Designing a Minibinder for an ArsR Family Transcriptional Regulator

The site on this ArsR family transcriptional regulator poses a problem of mixed chemistry. Arginines and an aspartate share a small surface with histidines, threonines, prolines and a leucine, so a binder has to deal with opposite charges, hydrogen-bonding groups and nonpolar patches all at once.

Target sequence: MASPAREFDTAGASSAPAGSLGRDEAETLARTLRAVADPTRLQVLSIISHSPDGEITVGDLAQHLGLRQPTVSHHLRIMVGDGLLARDQRGRNAWYSIVESRRADIADLIR

Starting binder, 71 residues: PVFTPEVFEEMASKLAQGPDAFRAFLRRLVPGASDEFIQEVVEDAMEMARVSSVEDGAELAIFLIQEAENQ

Computed backbone of the complex, before any changes:
Amino acid sequence: MASPAREFDTAGASSAPAGSLGRDEAETLARTLRAVADPTRLQVLSIISHSPDGEITVGDLAQHLGLRQPTVSHHLRIMVGDGLLARDQRGRNAWYSIVESRRADIADLIR
Amino acid sequence: PVFTPEVFEEMASKLAQGPDAFRAFLRRLVPGASDEFIQEVVEDAMEMARVSSVEDGAELAIFLIQEAENQ
Repeated sequence: MASPAREFDTAGASSAPAGSLGRDEAETLARTLRAVADPTRLQVLSIISHSPDGEITVGDLAQHLGLRQPTVSHHLRIMVGDGLLARDQRGRNAWYSIVESRRADIADLIR
Repeated sequence: PVFTPEVFEEMASKLAQGPDAFRAFLRRLVPGASDEFIQEVVEDAMEMARVSSVEDGAELAIFLIQEAENQ
């Protein structure tokens, strides 16, 4: 039997073609692209996504990257502030993971 | 020290000139800091400049100096 829900479709309220990127979506995408436009940050995302349970510490990231901990920690602070990473303090170590709502977008970027 | 936009830009400029220019700048900016601390900041900022940008290197240096002053 037919679905009645189409009577409330308001797709015609926008002057842009249906399915095109809206202003708010474009602003969000642009912020995401700027946040990941750095080779070290892309490597951080890749390493986290391939880590056990999808999380890692600063020390292990620094070891994988061959970088000093302050360099890695600086990037992590920015990426948390940008909403790409979540920080979870467990005793003396902070653990970093990709924010769940951002995983799909990030997976498309770093394949 | 106070980190005005003018200080930040000079910091980035000196970092772009290389480690010797940056070290000399840091010694003037934080004259009470130990040689060991200054060298660590130089090494960290130079690494950041290499892998990201001189602006990010300057930002990291500022963060490290401010953290040390708050300790």

All structures and binding effects described here are computed, not measured. The binder meets the target with its third and fourth helices. Every mutation is made in the binder, and each trial is compared with the parent, meaning the best design so far.

Trial 1. On helix 3, E40 grazes the target's R68 and E43 forms a salt bridge with it. On helix 4, L60 rests against the target's P70 and H74, and F63 against its R77. What's the verdict on E40D, E43S, L60M and F63K together?

Prediction: Strongly unfavourable, with much weaker binding expected. No reliable bound arrangement emerges. Removing a salt bridge and putting lysine near an arginine could both hurt, but their effects cannot be separated. The starting design remains the parent.

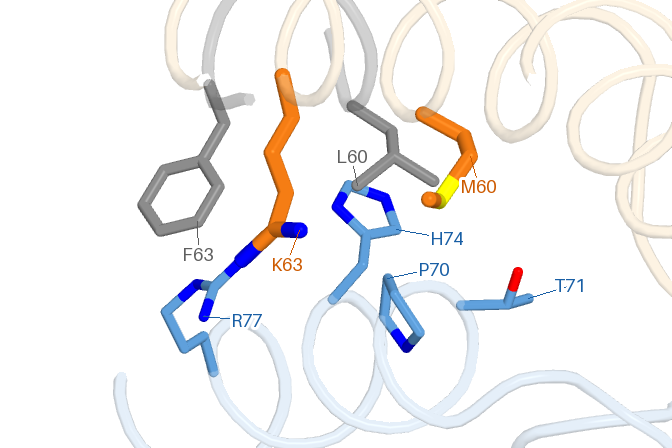
L60M and F63K beside target P70, T71, H74 and R77, with old side chains gray, new ones orange and target residues blue. In every panel, a dashed line is a polar contact in that particular model; the text goes by what most predictions agree on, which may be fewer bonds.

Trial 2. M48, on helix 3, lies against the target's T71, H74 and H75. Will the target be bound less tightly after M48T?

Prediction: Yes, modelled binding is far weaker, and the binder cannot be placed with confidence. Short, branched threonine probably cannot cover the surface that the long, flexible methionine does. M48 stays.

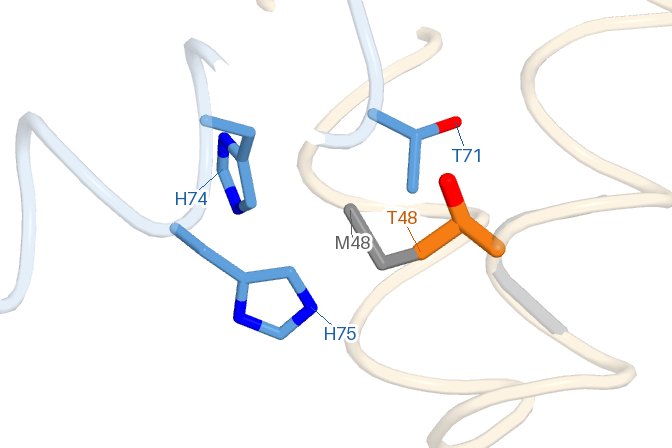
M48T laid onto the parent's pose, with target T71, H74 and H75.

Trial 3. P5, on helix 1, has no lasting contact with the target. Is P5R deleterious to binding?

Prediction: No, it is computed to be about neutral. Arginine finds no steady partner either, presumably because this position lies away from the interface. The mutation is not kept.

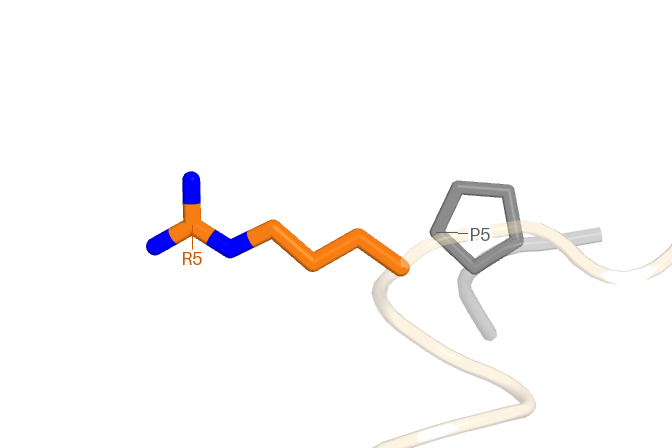
P5R, with no target residue near enough to draw.

Trial 4. D56, on helix 4, holds its negative charge close to that of the target's D38. Is D56S likely to hurt the interaction?

Prediction: No, it is expected to help. Serine only brushes the target's D38, H74 and H75, so the gain probably comes from relieving charge repulsion. D56S becomes part of the parent.

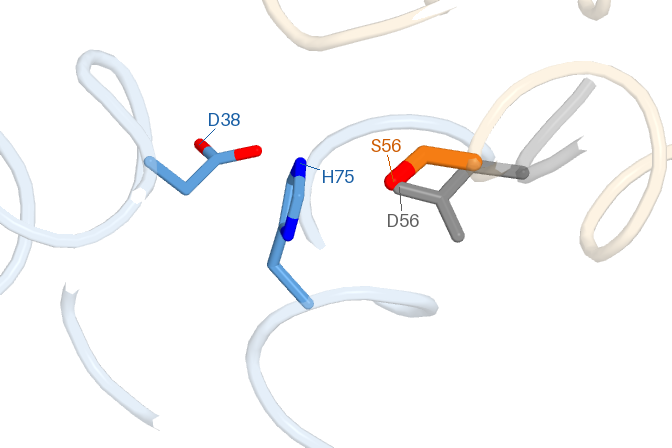
D56S beside target D38 and H75.

Trial 5. M48 covers the target's T71, H74 and H75, L60 its P70 and H74, and F63 its R77. R50, on helix 3, makes no steady contact. Is the combination M48I, R50I, L60V and F63E expected to enhance or reduce affinity?

Prediction: Expected to reduce it greatly. No dependable complex forms. Isoleucine and valine branch near the backbone and may leave the packing incomplete, though no single mutation can be blamed. The parent stands.

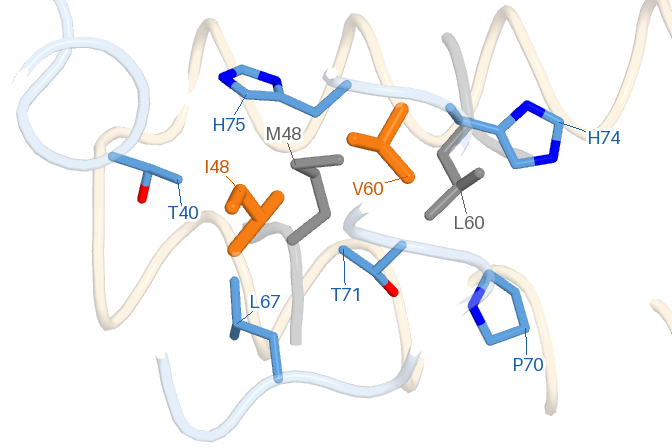
M48I and L60V near target T40, L67, P70, T71, H74 and H75.

Trial 6. M48, L60 and F63 still line the target helix that carries P70 through R77, and R50 still has no regular target partner. What's the verdict on M48N, R50L, L60Y and F63D?

Prediction: Unfavourable, with far weaker modelled binding and no trustworthy pose. A polar amide and a bulky ring may be poor substitutes for methionine and leucine, although the other mutations could contribute. None is kept.

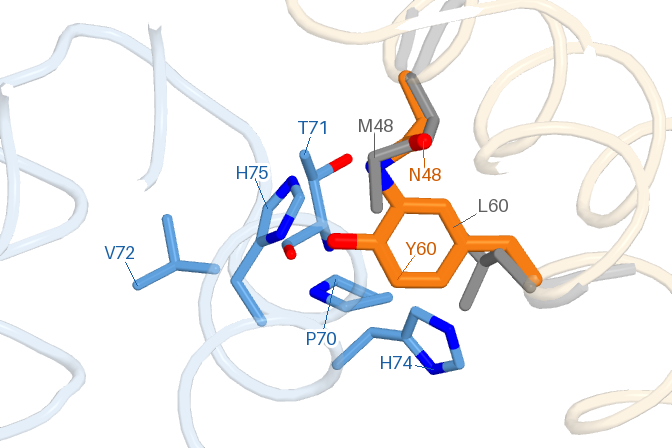
L60Y and M48N overlaid on the parent's pose, with target P70, T71, V72, H74 and H75.

Trial 7. E59, on helix 4, lightly touches the target's H74 and I78. Will the target be bound less tightly after E59N?

Prediction: Yes, less tightly in the model. Asparagine grazes only H74, and the binder's L60 loses its packing against the target's P70. Glutamate's length or charge may help position helix 4, so even a light contact can matter. E59 stays.

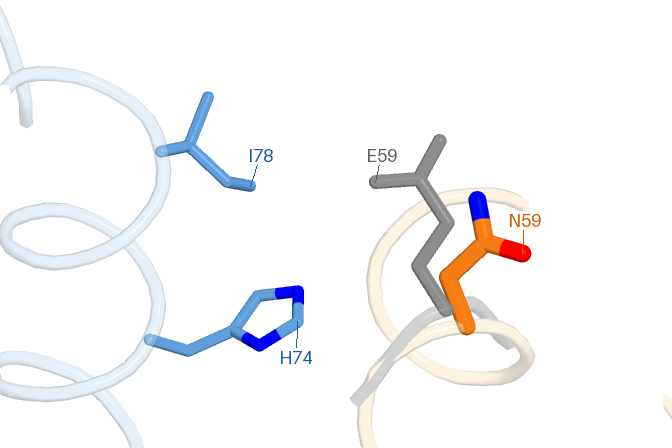
E59N beside target H74 and I78.

Trial 8. D44, on helix 3, forms a salt bridge with the target's R68 and leans on its P70. Is D44N deleterious to binding?

Prediction: No; it is predicted to be advantageous. Asparagine keeps the P70 contact and gives up the salt bridge, so the contacts do not explain the gain. One possibility is less crowding of negative charge beside the binder's E43 and E47. D44N joins D56S in the parent.

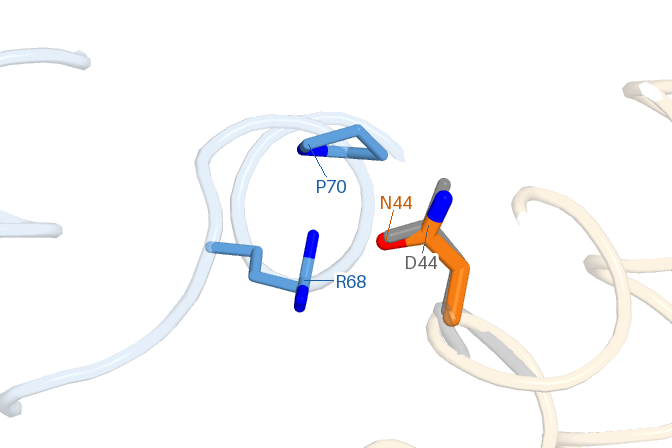
D44N beside target R68 and P70.

Trial 9. E43 pairs with the target's R68, and S52, on helix 3, now hydrogen-bonds to its D38, T40 and H75. E59 skims the target's H74 and I78, while L60 meets its P70 and H74. Are E43M, S52E, E59D and L60K together likely to hurt the interaction?

Prediction: Yes, they are expected to hurt it badly, and the binder's placement becomes uncertain. Plausible costs include the lost salt bridge, an acid beside the target's D38 and a charge at a packing position. The parent is unchanged.

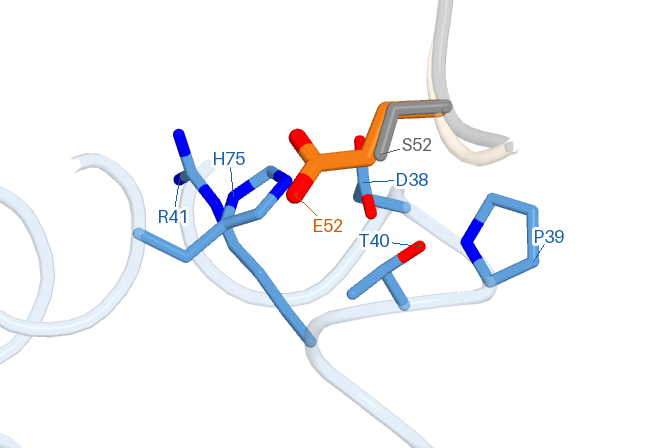
S52E laid onto the parent's pose, with target D38, P39, T40, R41 and H75.

Trial 10. The small, polar S52 hydrogen-bonds to the target's D38, T40 and H75. Is S52L alone expected to be affinity-enhancing or affinity-reducing?

Prediction: Expected to be sharply reducing. The model finds no convincing complex. Leucine lacks a hydroxyl and probably brings too much bulk to this polar spot. S52 stays.

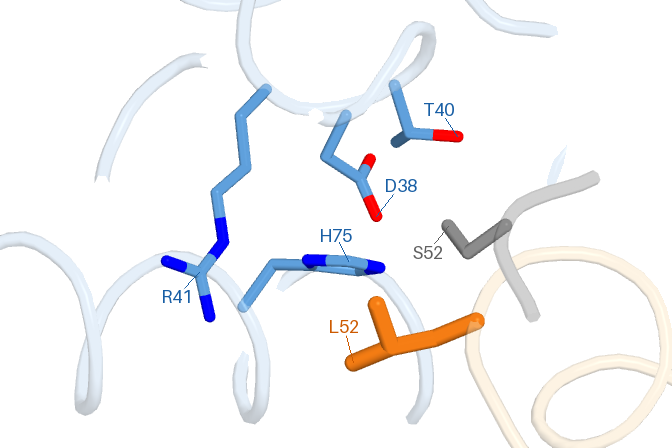
S52L near target D38, T40, R41 and H75.

Trial 11. E47, on helix 3, lies along the target's L67 and R68, hydrogen-bonding to that arginine's backbone and to the target's T71. E43 pairs with the same arginine, M48 covers the target's T71, H74 and H75, and F63 meets its R77. What's the verdict on E43K, E47V, M48G and F63W?

Prediction: Very unfavourable, with much weaker computed binding and no reliable pose. The set reverses a charge, removes a hydrogen-bonding group and deletes a packing side chain, any of which could be responsible. It is discarded.

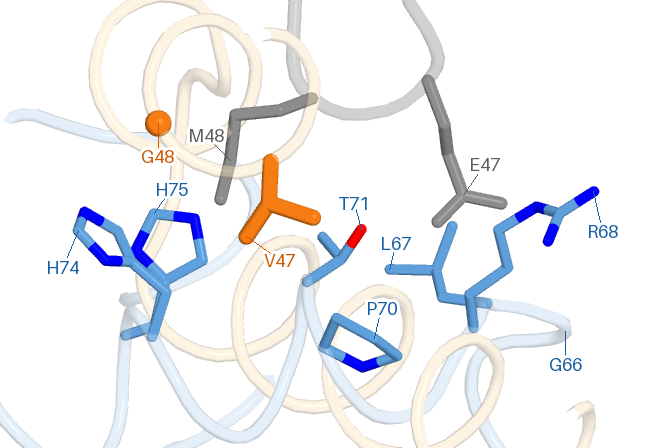
E47V and M48G overlaid on the parent's pose, with target L67, R68, T71, H74 and H75 among the residues drawn.

Trial 12. S52 retains its hydrogen bonds to the target's D38, T40 and H75. Will the target be bound less tightly after S52Y?

Prediction: Yes, far less tightly as modelled, with no well-defined docking. Tyrosine has a hydroxyl but carries it beyond a large ring. Taken with the leucine and glutamate variants, this suggests that the position has room only for a small residue. Serine remains.

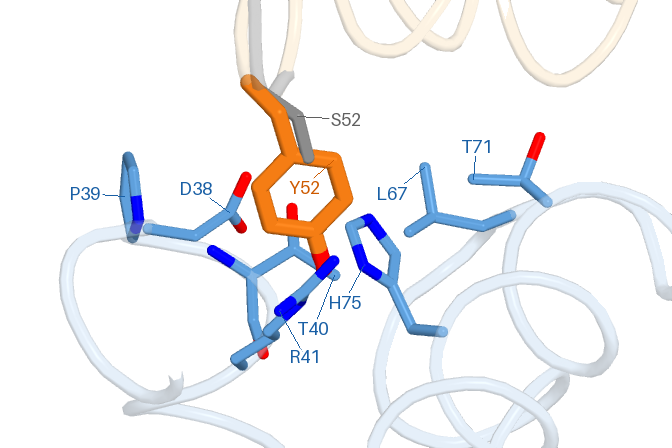
S52Y laid onto the parent's pose, with target D38, P39, T40, R41, L67, T71 and H75.

Trial 13. V51, on helix 3, touches the target's L67 and makes a backbone hydrogen bond to its T40. E43 pairs with the target's R68, E47 engages its L67, R68 and T71, and L60 rests on its P70 and H74. Is the set E43N, E47D, V51H and L60T deleterious to binding?

Prediction: Yes, it is predicted to be severely deleterious. No bound structure is credible. Aspartate may fall short of glutamate's hydrogen bonds, and histidine may be too large, but neither is tested alone. The parent carries on.

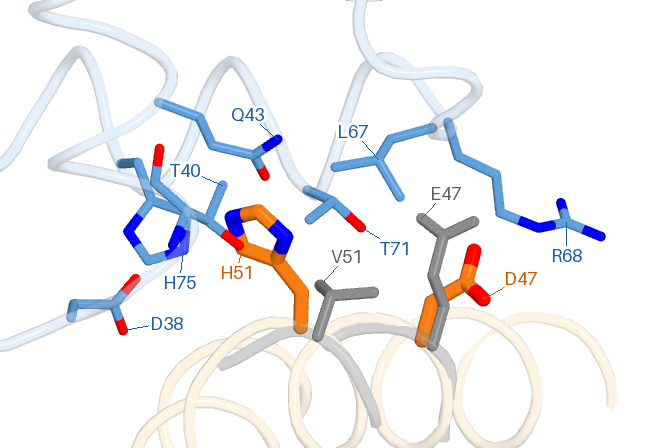
E47D and V51H overlaid on the parent's pose, with target D38, T40, Q43, L67, R68, T71 and H75.

Trial 14. F63 lies against the target's R77, whereas D20 on helix 2, A49 on helix 3 and Q66 on helix 4 have no persistent target contacts. Are D20E, A49K, F63E and Q66R likely to hurt the interaction?

Prediction: No, they are predicted to help. E63 forms a salt bridge with the target's R77 and a hydrogen bond to its H74, and the binder's E59 also gains a hydrogen bond to that histidine. The other new residues make no steady contact. F63E is a plausible contributor, but the credit belongs to the set, which enters the parent whole. F63E also appears in trial 5, a reminder that a losing combination need not condemn each member.

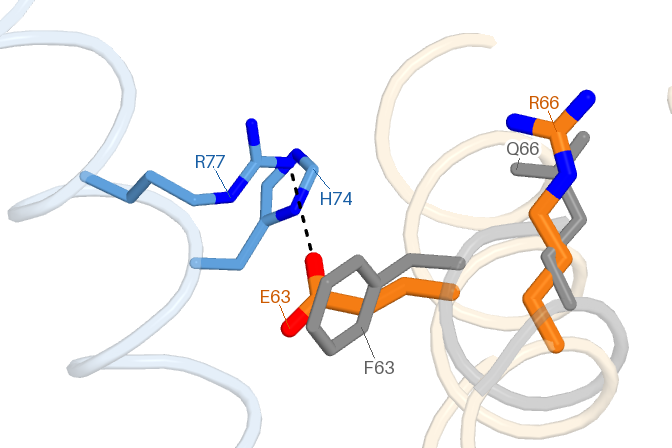
F63E and Q66R with target H74 and R77.

Trial 15. V51 sits against the target's L67, with a backbone hydrogen bond to its T40. Is V51T expected to enhance or reduce affinity?

Prediction: Expected to reduce it greatly. Threonine only skims the target's D38, P39, T40, L67 and T71. The binder's S52 loses its hydrogen bonds to target T40 and H75, and E59 loses its bond to target H74, although E43 gains packing against target R68. Since threonine is close to valine in shape, the likely cause is a hydroxyl replacing a methyl group beside leucine. V51 stays.

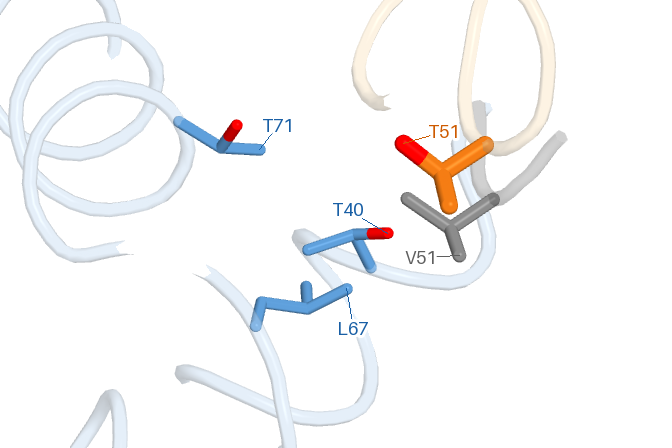
V51T beside target T40, L67 and T71.

Trial 16. In the current parent, E59 hydrogen-bonds to the target's H74. What's the verdict on E59D?

Prediction: Unfavourable, with weaker binding expected. Aspartate hardly reaches the histidine, though the binder's E63 gains packing against it. The charge is preserved, and the similarly short asparagine also fares worse, so reach appears to matter. E59 is retained.

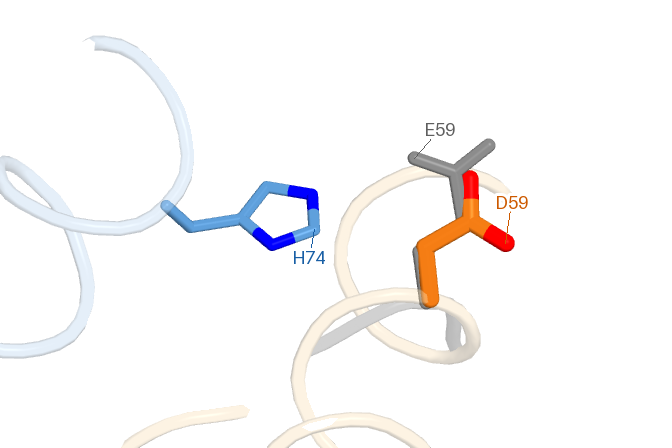
E59D beside target H74.

Trial 17. M48 still spans the target's T71, H74 and H75. Will the target be bound less tightly after M48Y?

Prediction: Yes, computed binding is far weaker, and no pose can be trusted. With both smaller threonine and larger tyrosine faring badly, the position seems to need methionine's slender, flexible shape. The parent keeps it.

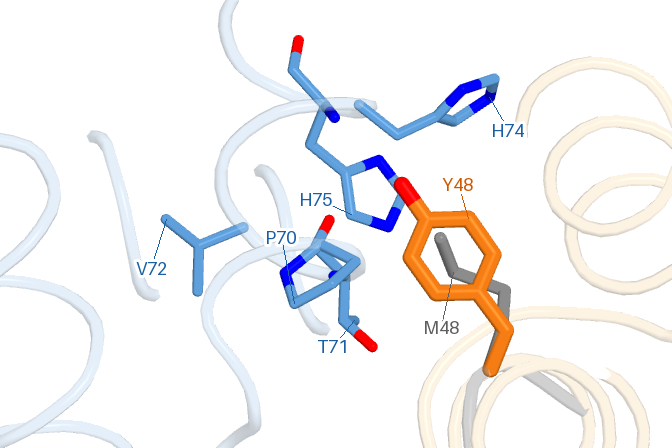
M48Y laid onto the parent's pose, with target P70, T71, V72, H74 and H75.

Trial 18. L60 presses against the target's P70 and H74. Is L60M alone deleterious to binding?

Prediction: Yes, strongly deleterious in the model. Methionine keeps both contacts and adds the target's T71, but the binder's E59 loses its hydrogen bond to target H74. The longer chain may nudge helix 4, though the contacts do not fully explain so large a loss. L60 stays.

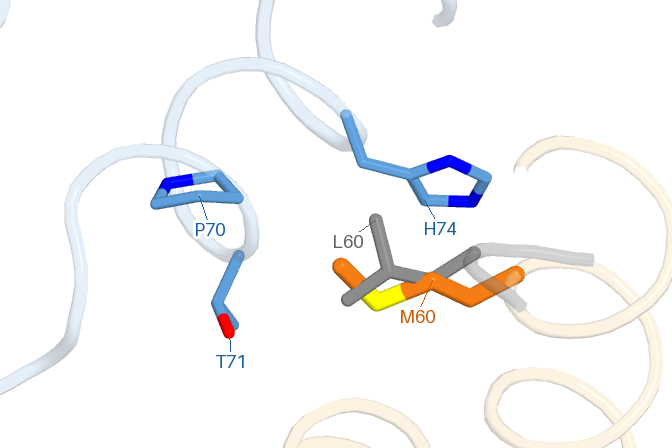
L60M beside target P70, T71 and H74.

The best design is the one from trial 14, carrying D20E, D44N, A49K, D56S, F63E and Q66R. It is predicted to bind far better than the starting design, and its interface is modelled with confidence.

Final sequence: PVFTPEVFEEMASKLAQGPEAFRAFLRRLVPGASDEFIQEVVENAMEMKRVSSVESGAELAIELIREAENQ

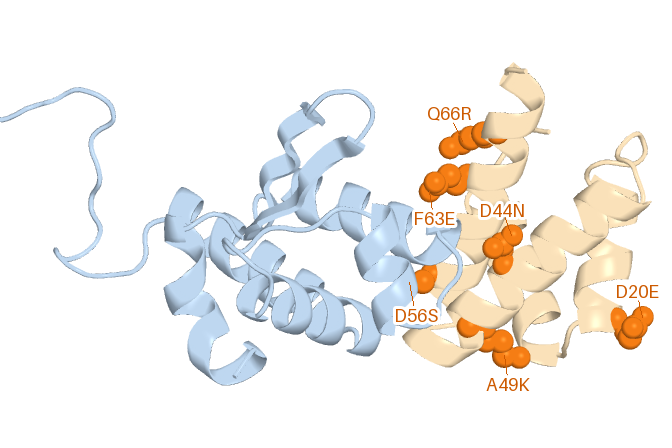
The final complex, with the target pale blue, the binder pale orange and side chains that differ from the start as orange spheres.

On helix 3, the predictions favour flexible methionine at 48 against the target's T71, H74 and H75, nonpolar valine at 51 beside its L67, and small serine at 52 bonding to its D38, T40 and H75. Neutral asparagine is preferred to aspartate at 44, against the target's P70. Glutamates at 43 and 47 engage the target's R68 and its surroundings, though neither is tested alone.

On helix 4, they favour leucine at 60 against the target's P70 and H74, a glutamate at 59 long enough to reach that histidine and, as part of a combined change, a glutamate at 63 facing the target's R77. They argue against an acid at 56 near the target's D38, bulk at 52 and reshaping at 48. Even the conservative swaps V51T, E59D and L60M are predicted to cost affinity, so this site appears to want a close match of shape and polarity as well as charge.